Biochemist: The target is a DUF4440 domain-containing protein from Pseudomonadaceae, with this sequence: MRILLLLLISLSLGACGPSSPDARLNQALEQLQEGIESRDREQVTELLHPQFSAQDQYDNAWAERTLRLMFLQNQRIGVLVSSQTTTIDPAYPERAETTARVTLAGAERFLPNSAGQYDIRLFWLDEDGHWLLRDIDWQRVR

The starting design is a 77-residue minibinder: MSRPEMKNYLKGKLSETRAEYEKVKGNVSPEMRADLEEKMRDAEELIEDVEIMPPDEAKFMANGVAEFLADLLRVMQ

Here is the predicted structure of the unmutated complex.
């Protein structure tokens, strides 16, 4: 009986285990930033919850079109995160919030870009092991 | 300009841009051809959606697409 238990423990240690909720959320944040910086629209929109909302008024269709235009206009996009805090809700572990201060900068082929600094709040839902962005709110700082 | 007028204007500018691209595409790398063709397809998709966007969004998108097409035409001519 105890030899069987030790074999089961050894099997678990020898397998690649599932990522923790915190690790999966960090991966989603990295995917979001990488998608924007590499101008990969699908990599960004994969993270959007089916009921995604921006500023309590913009939906998934708006996000798709806005990303399409932003990537059309900019050859390079930079995302500088000056601060970031992410918390998984201890009472509702399928919910998380990220607050961040971000500088977004884009460059067209021929012209210098303009940069904007924003305070951003991201609200996440864990759907069957996949963190999806449910809401985003932002306010321009400068 | 109304949303149908915006759409028609932008379709005309896209058609002009594609005609100029056809003249020069043999002079650019395969990677640049693929990139430019993808961008023109993205512009086309935004143009096709102009009439179903809210009016303020349509104006914003139309201005952005028009600026992109003008810049691309300037580079190719």
């Amino acid at each position: 009986m105890r030899i069987l238990l030790l074999l089961l423990i050894s099997l678990s240690l020898g397998a690649c285990g599932p990522s923790s909720p915190d690790a999966r959320l960090n991966q989603a944040l990295e995917q979001l930033q990488e998608g924007i910086e590499s101008r990969d629209r699908e990599q960004v929109t994969e993270l959007l919850h089916p009921q995604f909302s921006a500023q309590d008024q913009y939906d998934n269709a708006w996000a798709e079109r806005t990303l399409r235009l932003m990537f059309l206009q900019n050859q390079r996009i930079g995302v500088l995160v000056s601060s970031q805090t992410t918390t998984i809700d201890p009472a509702y572990p399928e919910r998380a919030e990220t607050t961040a201060r971000v500088t977004l900068a884009g460059a067209e082929r021929f012209l210098p870009n303009s940069a904007g600094q924003y305070d951003i709040r991201l609200f996440w839902l864990d759907e069957d092991g996949h963190w999806l962005l449910r809401d985003i709110d932002w306010q321009r700082v400068r | 300009m109304s949303r149908p007028e915006m759409k028609n204007y932008l379709k005309g500018k896209l058609s002009e841009t594609r005609a100029e691209y056809e003249k020069v595409k043999g002079n650019v790398s395969p990677e640049m051809r693929a990139d430019l063709e993808e961008k023109m397809r993205d512009a086309e998709e935004l143009i096709e959606d102009v009439e179903i966007m809210p009016p303020d969004e349509a104006k914003f998108m139309a201005n952005g697409v028009a600026e992109f097409l003008a810049d691309l035409l300037r580079v190719m001519q």

How does it sit on the target?

Structural biologist: The structures and the effects of all mutations are computed predictions, not measurements. The binder's second and third helices lie against a helical stretch of the target. Binder Leu46, Phe60 and Met61 gather around target Leu69, while binder Lys39 and Phe68 meet target Leu72. Binder Asp42 forms salt bridges with target Arg41 and Arg68, and binder Glu57 pairs with target Arg65. This design is our reference until a candidate improves on it.

Biochemist: Does L46N with V75S leave binding unchanged?

Structural biologist: Yes, predicted binding is about the same, so the reference stays. In helix 2, binder Leu46 rests against target Arg65, Arg68 and Leu69. Asparagine gives up Leu69 but hydrogen-bonds to Arg68 and the Arg65 backbone. Those bonds may offset losses elsewhere: binder Asp42 no longer pairs with target Arg68, binder Met61 leaves target Thr66, and binder Ser75 lacks valine's faint contact with target Arg109.

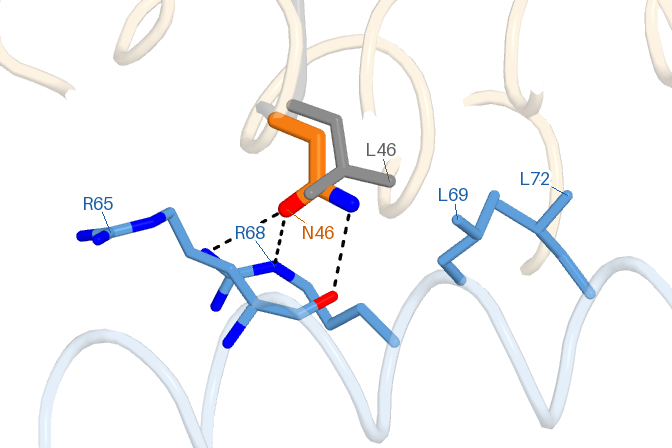
L46N, with the old side chain in gray, the new one in orange, and target Arg65, Arg68, Leu69 and Leu72 in blue. The close-ups each come from a single predicted structure, whose polar contacts are dashed; a bond that most other predictions lack is treated as absent in the text.

Biochemist: Does E57F with V75A bring about stronger binding than the reference's?

Structural biologist: No, binding is predicted to weaken, and neither is kept. In binder helix 3, Phe57 still touches target Trp62 and Arg65 and reaches Leu69, but cannot make glutamate's salt bridge. Binder Asp49 pairs with that arginine instead, while binder Met61 loses its hold on target Arg65, Thr66 and Leu69. The ring may be displacing useful packing, though V75A also removes a glancing contact with target Arg109.

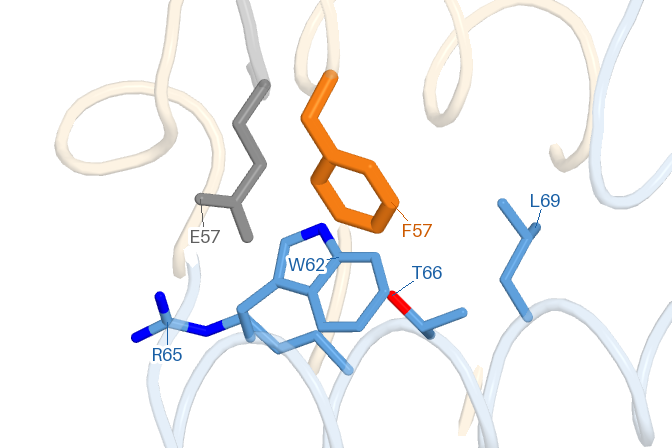
E57F beside target Trp62, Arg65, Thr66 and Leu69.

Biochemist: Tell me if F60A with F68I compromises binding.

Structural biologist: No, modelled binding is intact, though no better, so the reference stands. Binder Ala60 no longer reaches target Leu69, and binder Met61 leaves target Thr66. However, binder Ile68 keeps target Leu72 and adds Gln73, and binder Lys39 is no longer near the like charge of target Arg39. Gains and losses may cancel, or neither ring may be essential.

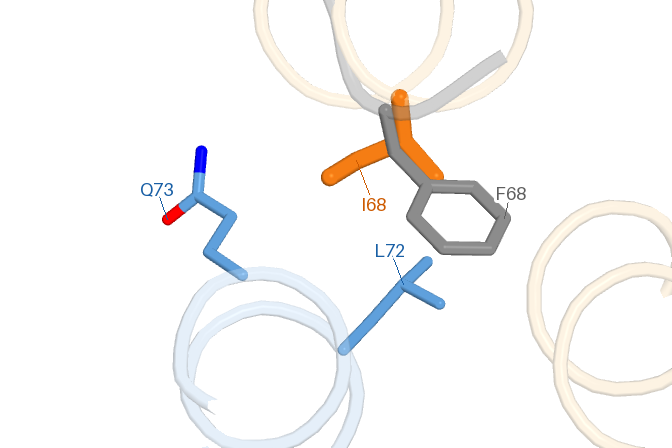
F68I with target Leu72 and Gln73.

Biochemist: Is binding unchanged by E57D with V65M?

Structural biologist: No, predicted binding goes down, and both are dropped. The candidate cannot be placed reliably, so there are no new contacts to interpret. Aspartate might be too short to reproduce binder Glu57's contacts with target Trp62 and Arg65. Alternatively, methionine might crowd the spot where binder Val65 grazes target Leu69 and Leu72.

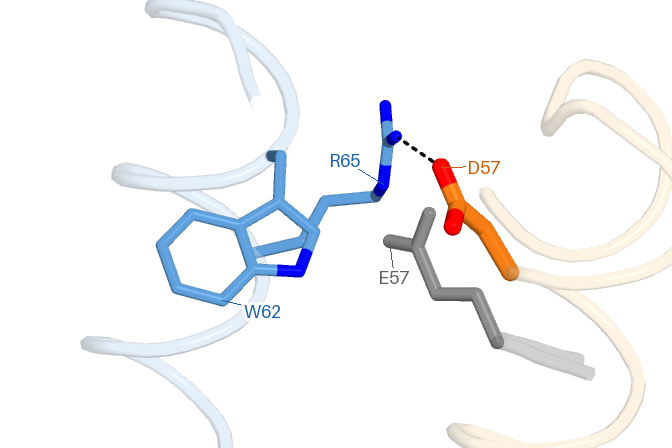
E57D next to target Trp62 and Arg65.

Biochemist: Does E45I give stronger binding than the reference?

Structural biologist: Yes, stronger binding is predicted, and this becomes the reference. Glu45 in binder helix 2 lies against target Arg68, and isoleucine does too, so the contacts alone don't explain the gain. Arginine has a hydrocarbon stem beneath its charged tip, which a branched nonpolar side chain plausibly covers better.

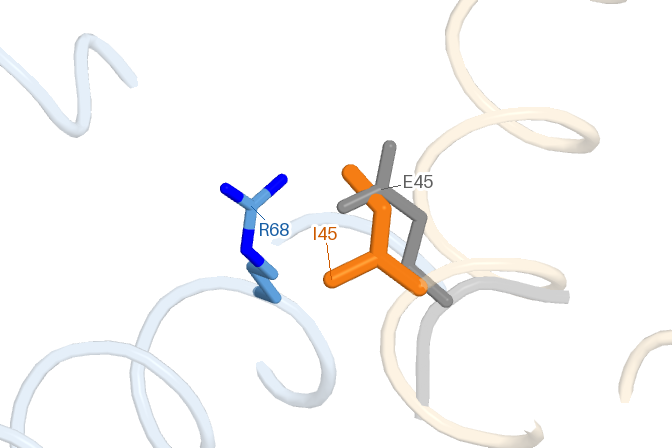
E45I alongside target Arg68.

Biochemist: Tell me whether K39A with I45E compromises binding.

Structural biologist: Yes, predicted binding is severely compromised, so the binder keeps Lys39 and Ile45. Alanine avoids the like charge of target Arg39, but only skims target Leu72 and Arg109, while binder Ala43 now meets that leucine. Binder Glu45 and Asp49 form salt bridges with target Arg68 as binder Asp42 loses its own, and binder Leu46 leaves target Arg65. The new charge pairs apparently cannot replace the earlier packing, though either mutation could contribute.

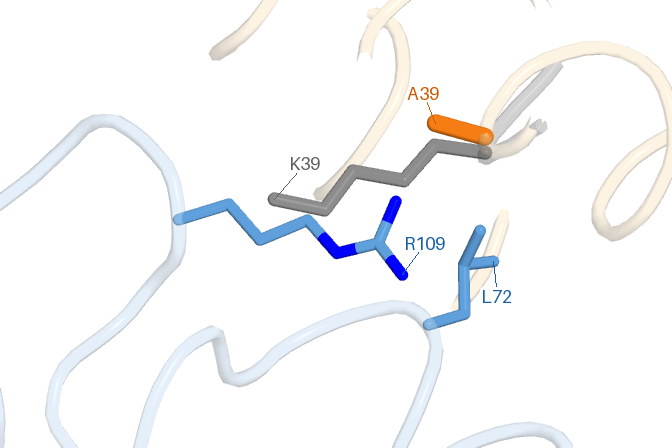
K39A with target Leu72 and Arg109, the old binder superposed on the new pose.

Biochemist: Does I47T leave binding as it is?

Structural biologist: Yes, it is essentially unchanged in the prediction, and the mutation isn't adopted. Binder position 47 is in helix 2, right after Leu46, but neither isoleucine nor threonine makes a lasting target contact there. Consecutive side chains in a helix point in quite different directions.

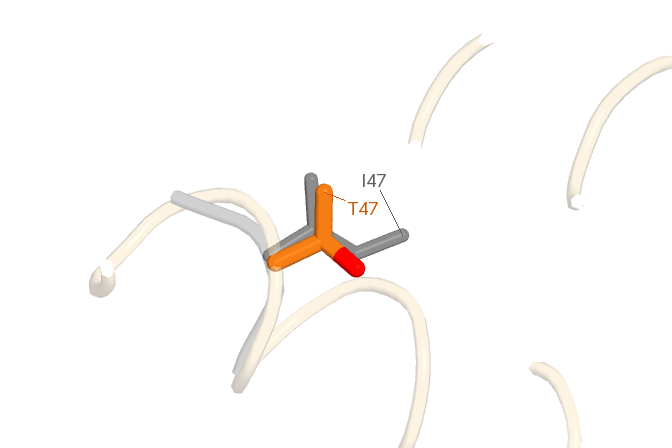
I47T, with no target residue near enough to draw.

Biochemist: Does K23R strengthen binding over the reference?

Structural biologist: No, computed binding about matches the reference, which stays. This swap in binder helix 1 preserves the positive charge, and neither side chain engages the target steadily.

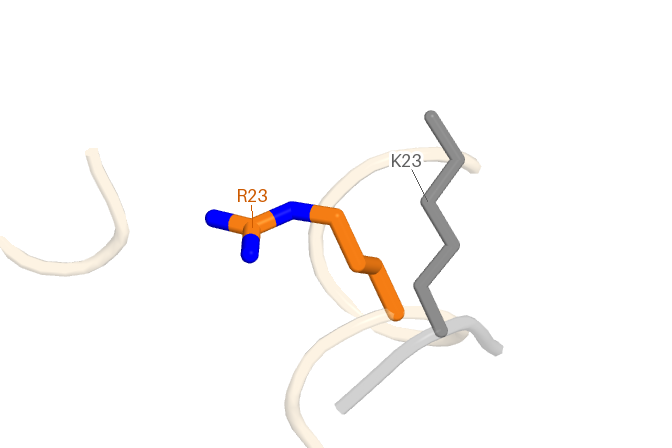
K23R, with no target residue within drawing range.

Biochemist: Tell me if E57K with F68L harms binding.

Structural biologist: Yes, binding is expected to suffer greatly, and both are discarded. No dependable pose emerges, so any explanation is tentative. Lysine would put a positive charge where binder Glu57 pairs with target Arg65, probably turning attraction into repulsion. F68L might also alter the fit against target Leu72.

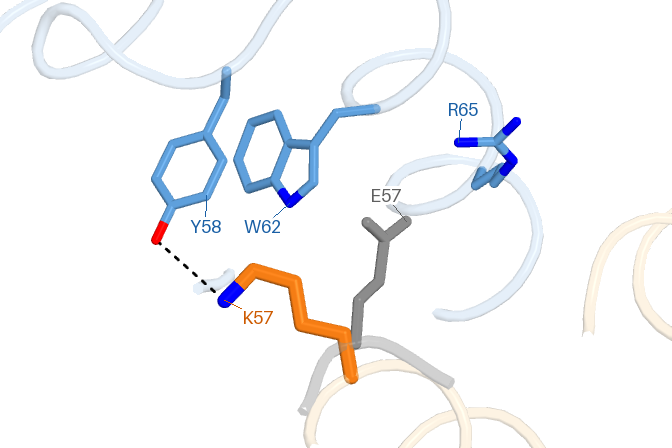
E57K among target Tyr58, Trp62 and Arg65.

Biochemist: Does L46F alone leave binding unchanged?

Structural biologist: No, predicted binding drops sharply, so binder Leu46 stays. The candidate's placement is uncertain, but leucine fits among target Arg65, Arg68 and Leu69, and a rigid ring may be too large for that space. The earlier tolerance of asparagine also suggests that size matters more here than hydrophobicity.

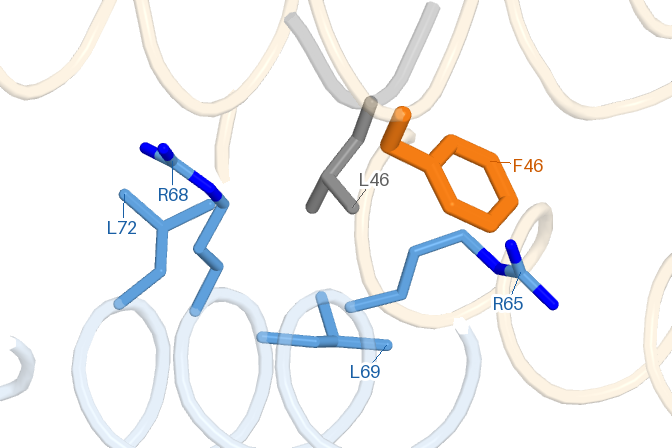
L46F amid target Arg65, Arg68, Leu69 and Leu72.

Biochemist: Do M32R and E38A bring about stronger binding?

Structural biologist: Yes, the prediction is for stronger binding, and both join Ile45 in the reference. Neither original residue in binder helix 2 has a steady target contact. Afterwards, binder Arg32 just brushes target Gln75, and binder Ala38 stays clear. That hardly explains the gain, and neither mutation can be credited alone.

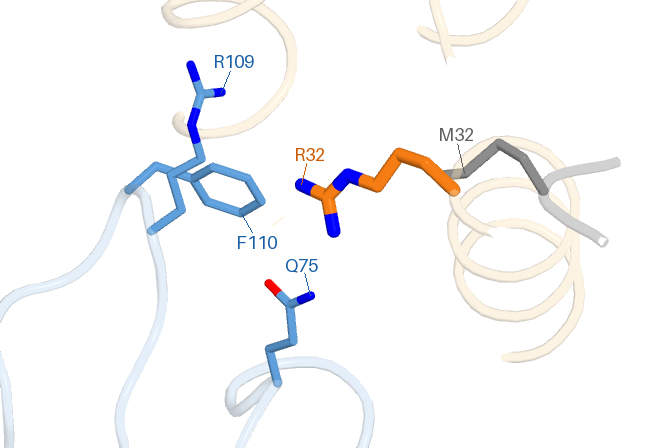
M32R with target Gln75, Arg109 and Phe110.

Biochemist: Tell me if A70D with V75S compromises binding.

Structural biologist: It doesn't; it strengthens predicted binding, and both enter the reference. These positions in binder helix 3 have no persistent target contact before or after. Elsewhere, binder Lys39 gains a hydrogen bond to target Gln75 and escapes the like charge of target Arg39, while binder Asp42 loses its salt bridge to target Arg41. The benefit may be indirect, and the two mutations' shares can't be separated.

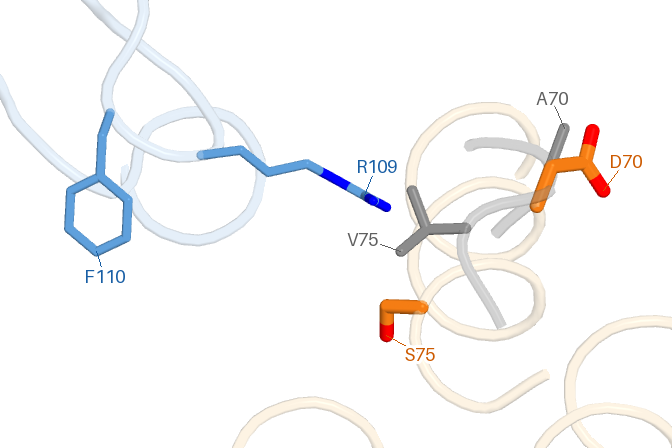
V75S and A70D with target Arg109 and Phe110.

Biochemist: Do D42Q and G64I leave binding unchanged?

Structural biologist: No, modelled binding falls steeply, and neither is retained. Binder Gln42 hydrogen-bonds to target Arg41 and Arg68, but forfeits aspartate's salt bridge with the latter. Binder Ile64 presses against target Leu69 and Gln73, which glycine scarcely reaches. Meanwhile, binder Lys39 loses target Leu72 and Gln75, and binder Met61 loses target Arg65. The missing charge could be responsible, or the added bulk could be wedging the helices apart.

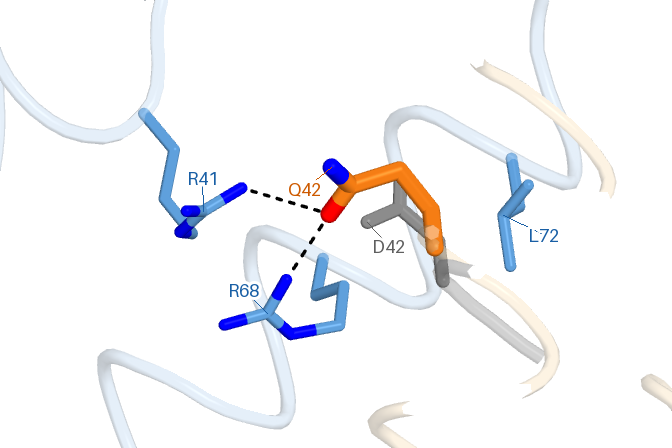
D42Q beside target Arg41, Arg68 and Leu72.

Biochemist: Does M61E with S75Y bind more strongly than the reference?

Structural biologist: No, its predicted binding is far weaker, so the reference holds. Binder Met61 spans target Arg65, Thr66 and Leu69, whereas glutamate only grazes Leu69. Binder Asp42 also leaves target Leu72, and binder Lys39 is again close to target Arg39. Since binder Tyr75 finds no steady partner, losing methionine's nonpolar packing is the likelier cause, although it isn't isolated.

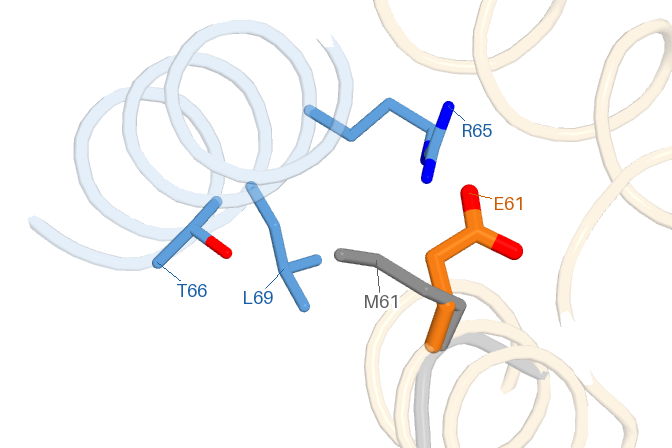
M61E facing target Arg65, Thr66 and Leu69.

Biochemist: Tell me whether D42R with L46F impairs binding.

Structural biologist: Yes, a large loss is predicted, with no trustworthy pose, and both are set aside. Arginine in place of binder Asp42 would be expected to repel target Arg68. But L46F is already very damaging alone, so this says little about the charge reversal itself.

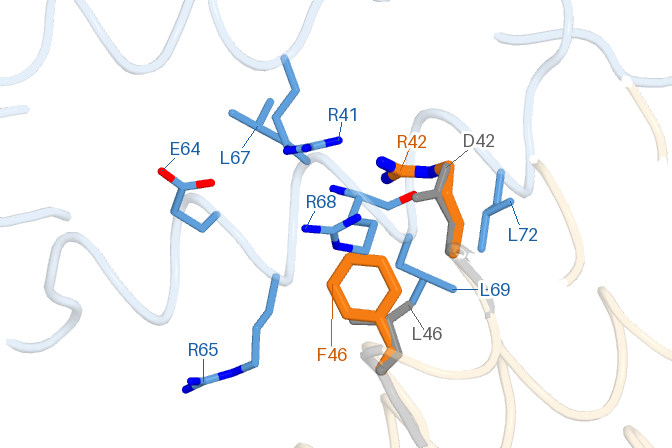
L46F and D42R overlaid on the earlier design's pose, with target Arg41, Glu64, Arg65, Leu67, Arg68, Leu69 and Leu72.

Biochemist: Is binding unchanged with L46Y and F60V?

Structural biologist: No, computed binding goes down a long way, and the reference remains. The pose is again unresolved. Valine may cover target Leu69 less well than binder Phe60 does, yet an earlier candidate tolerates alanine there. Suspicion therefore falls mainly on another aromatic ring at binder position 46.

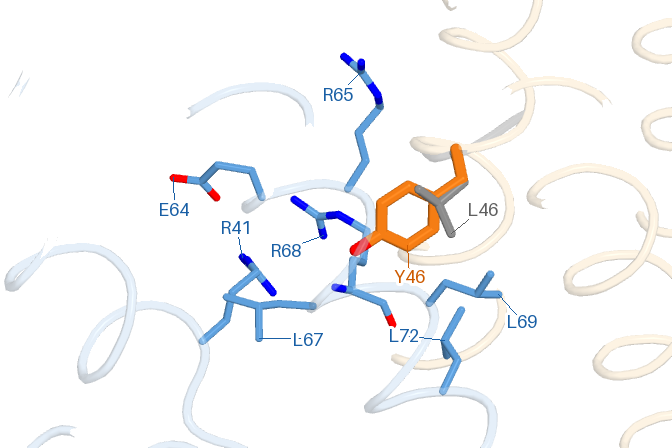
L46Y overlaid on the earlier design's pose, with target Arg41, Glu64, Arg65, Leu67, Arg68, Leu69 and Leu72.

Biochemist: Which design comes out best overall?

Structural biologist: The one carrying M32R, E38A, E45I, A70D and V75S: MSRPEMKNYLKGKLSETRAEYEKVKGNVSPERRADLEAKMRDAEILIEDVEIMPPDEAKFMANGVAEFLDDLLRSMQ

Its predicted binding is far better than the starting design's, and its interface is modelled with confidence, although binder Asp71 sits near the like charge of target Glu108.

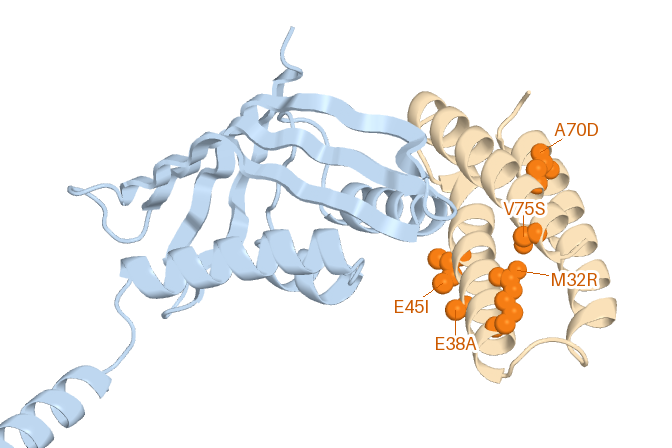
The whole final complex, with the target pale blue, the binder pale orange, and side chains that differ from the start as orange spheres.

Biochemist: So what does this target want from a binder?

Structural biologist: The predictions favor close packing over target Leu69, Leu72 and the stems of Arg65 and Arg68, with acidic partners for those arginines. On the binder, that means isoleucine over glutamate at 45, the only gain traced to a single mutation, along with a leucine-sized residue at 46 and methionine at 61. Binder Asp42 and Glu57 supply the salt bridges, and binder Lys39 reaches target Leu72 and Gln75. Binder Met53, Phe60 and Phe68 add nonpolar contact, though the two rings appear replaceable.

The predictions argue most clearly against aromatic bulk at binder position 46. With less certainty, because those mutations come in pairs, they also disfavor trimming the binder's Lys39, replacing its Asp42 or Glu57, putting an acid at 61, or crowding the interface at 64 and 65.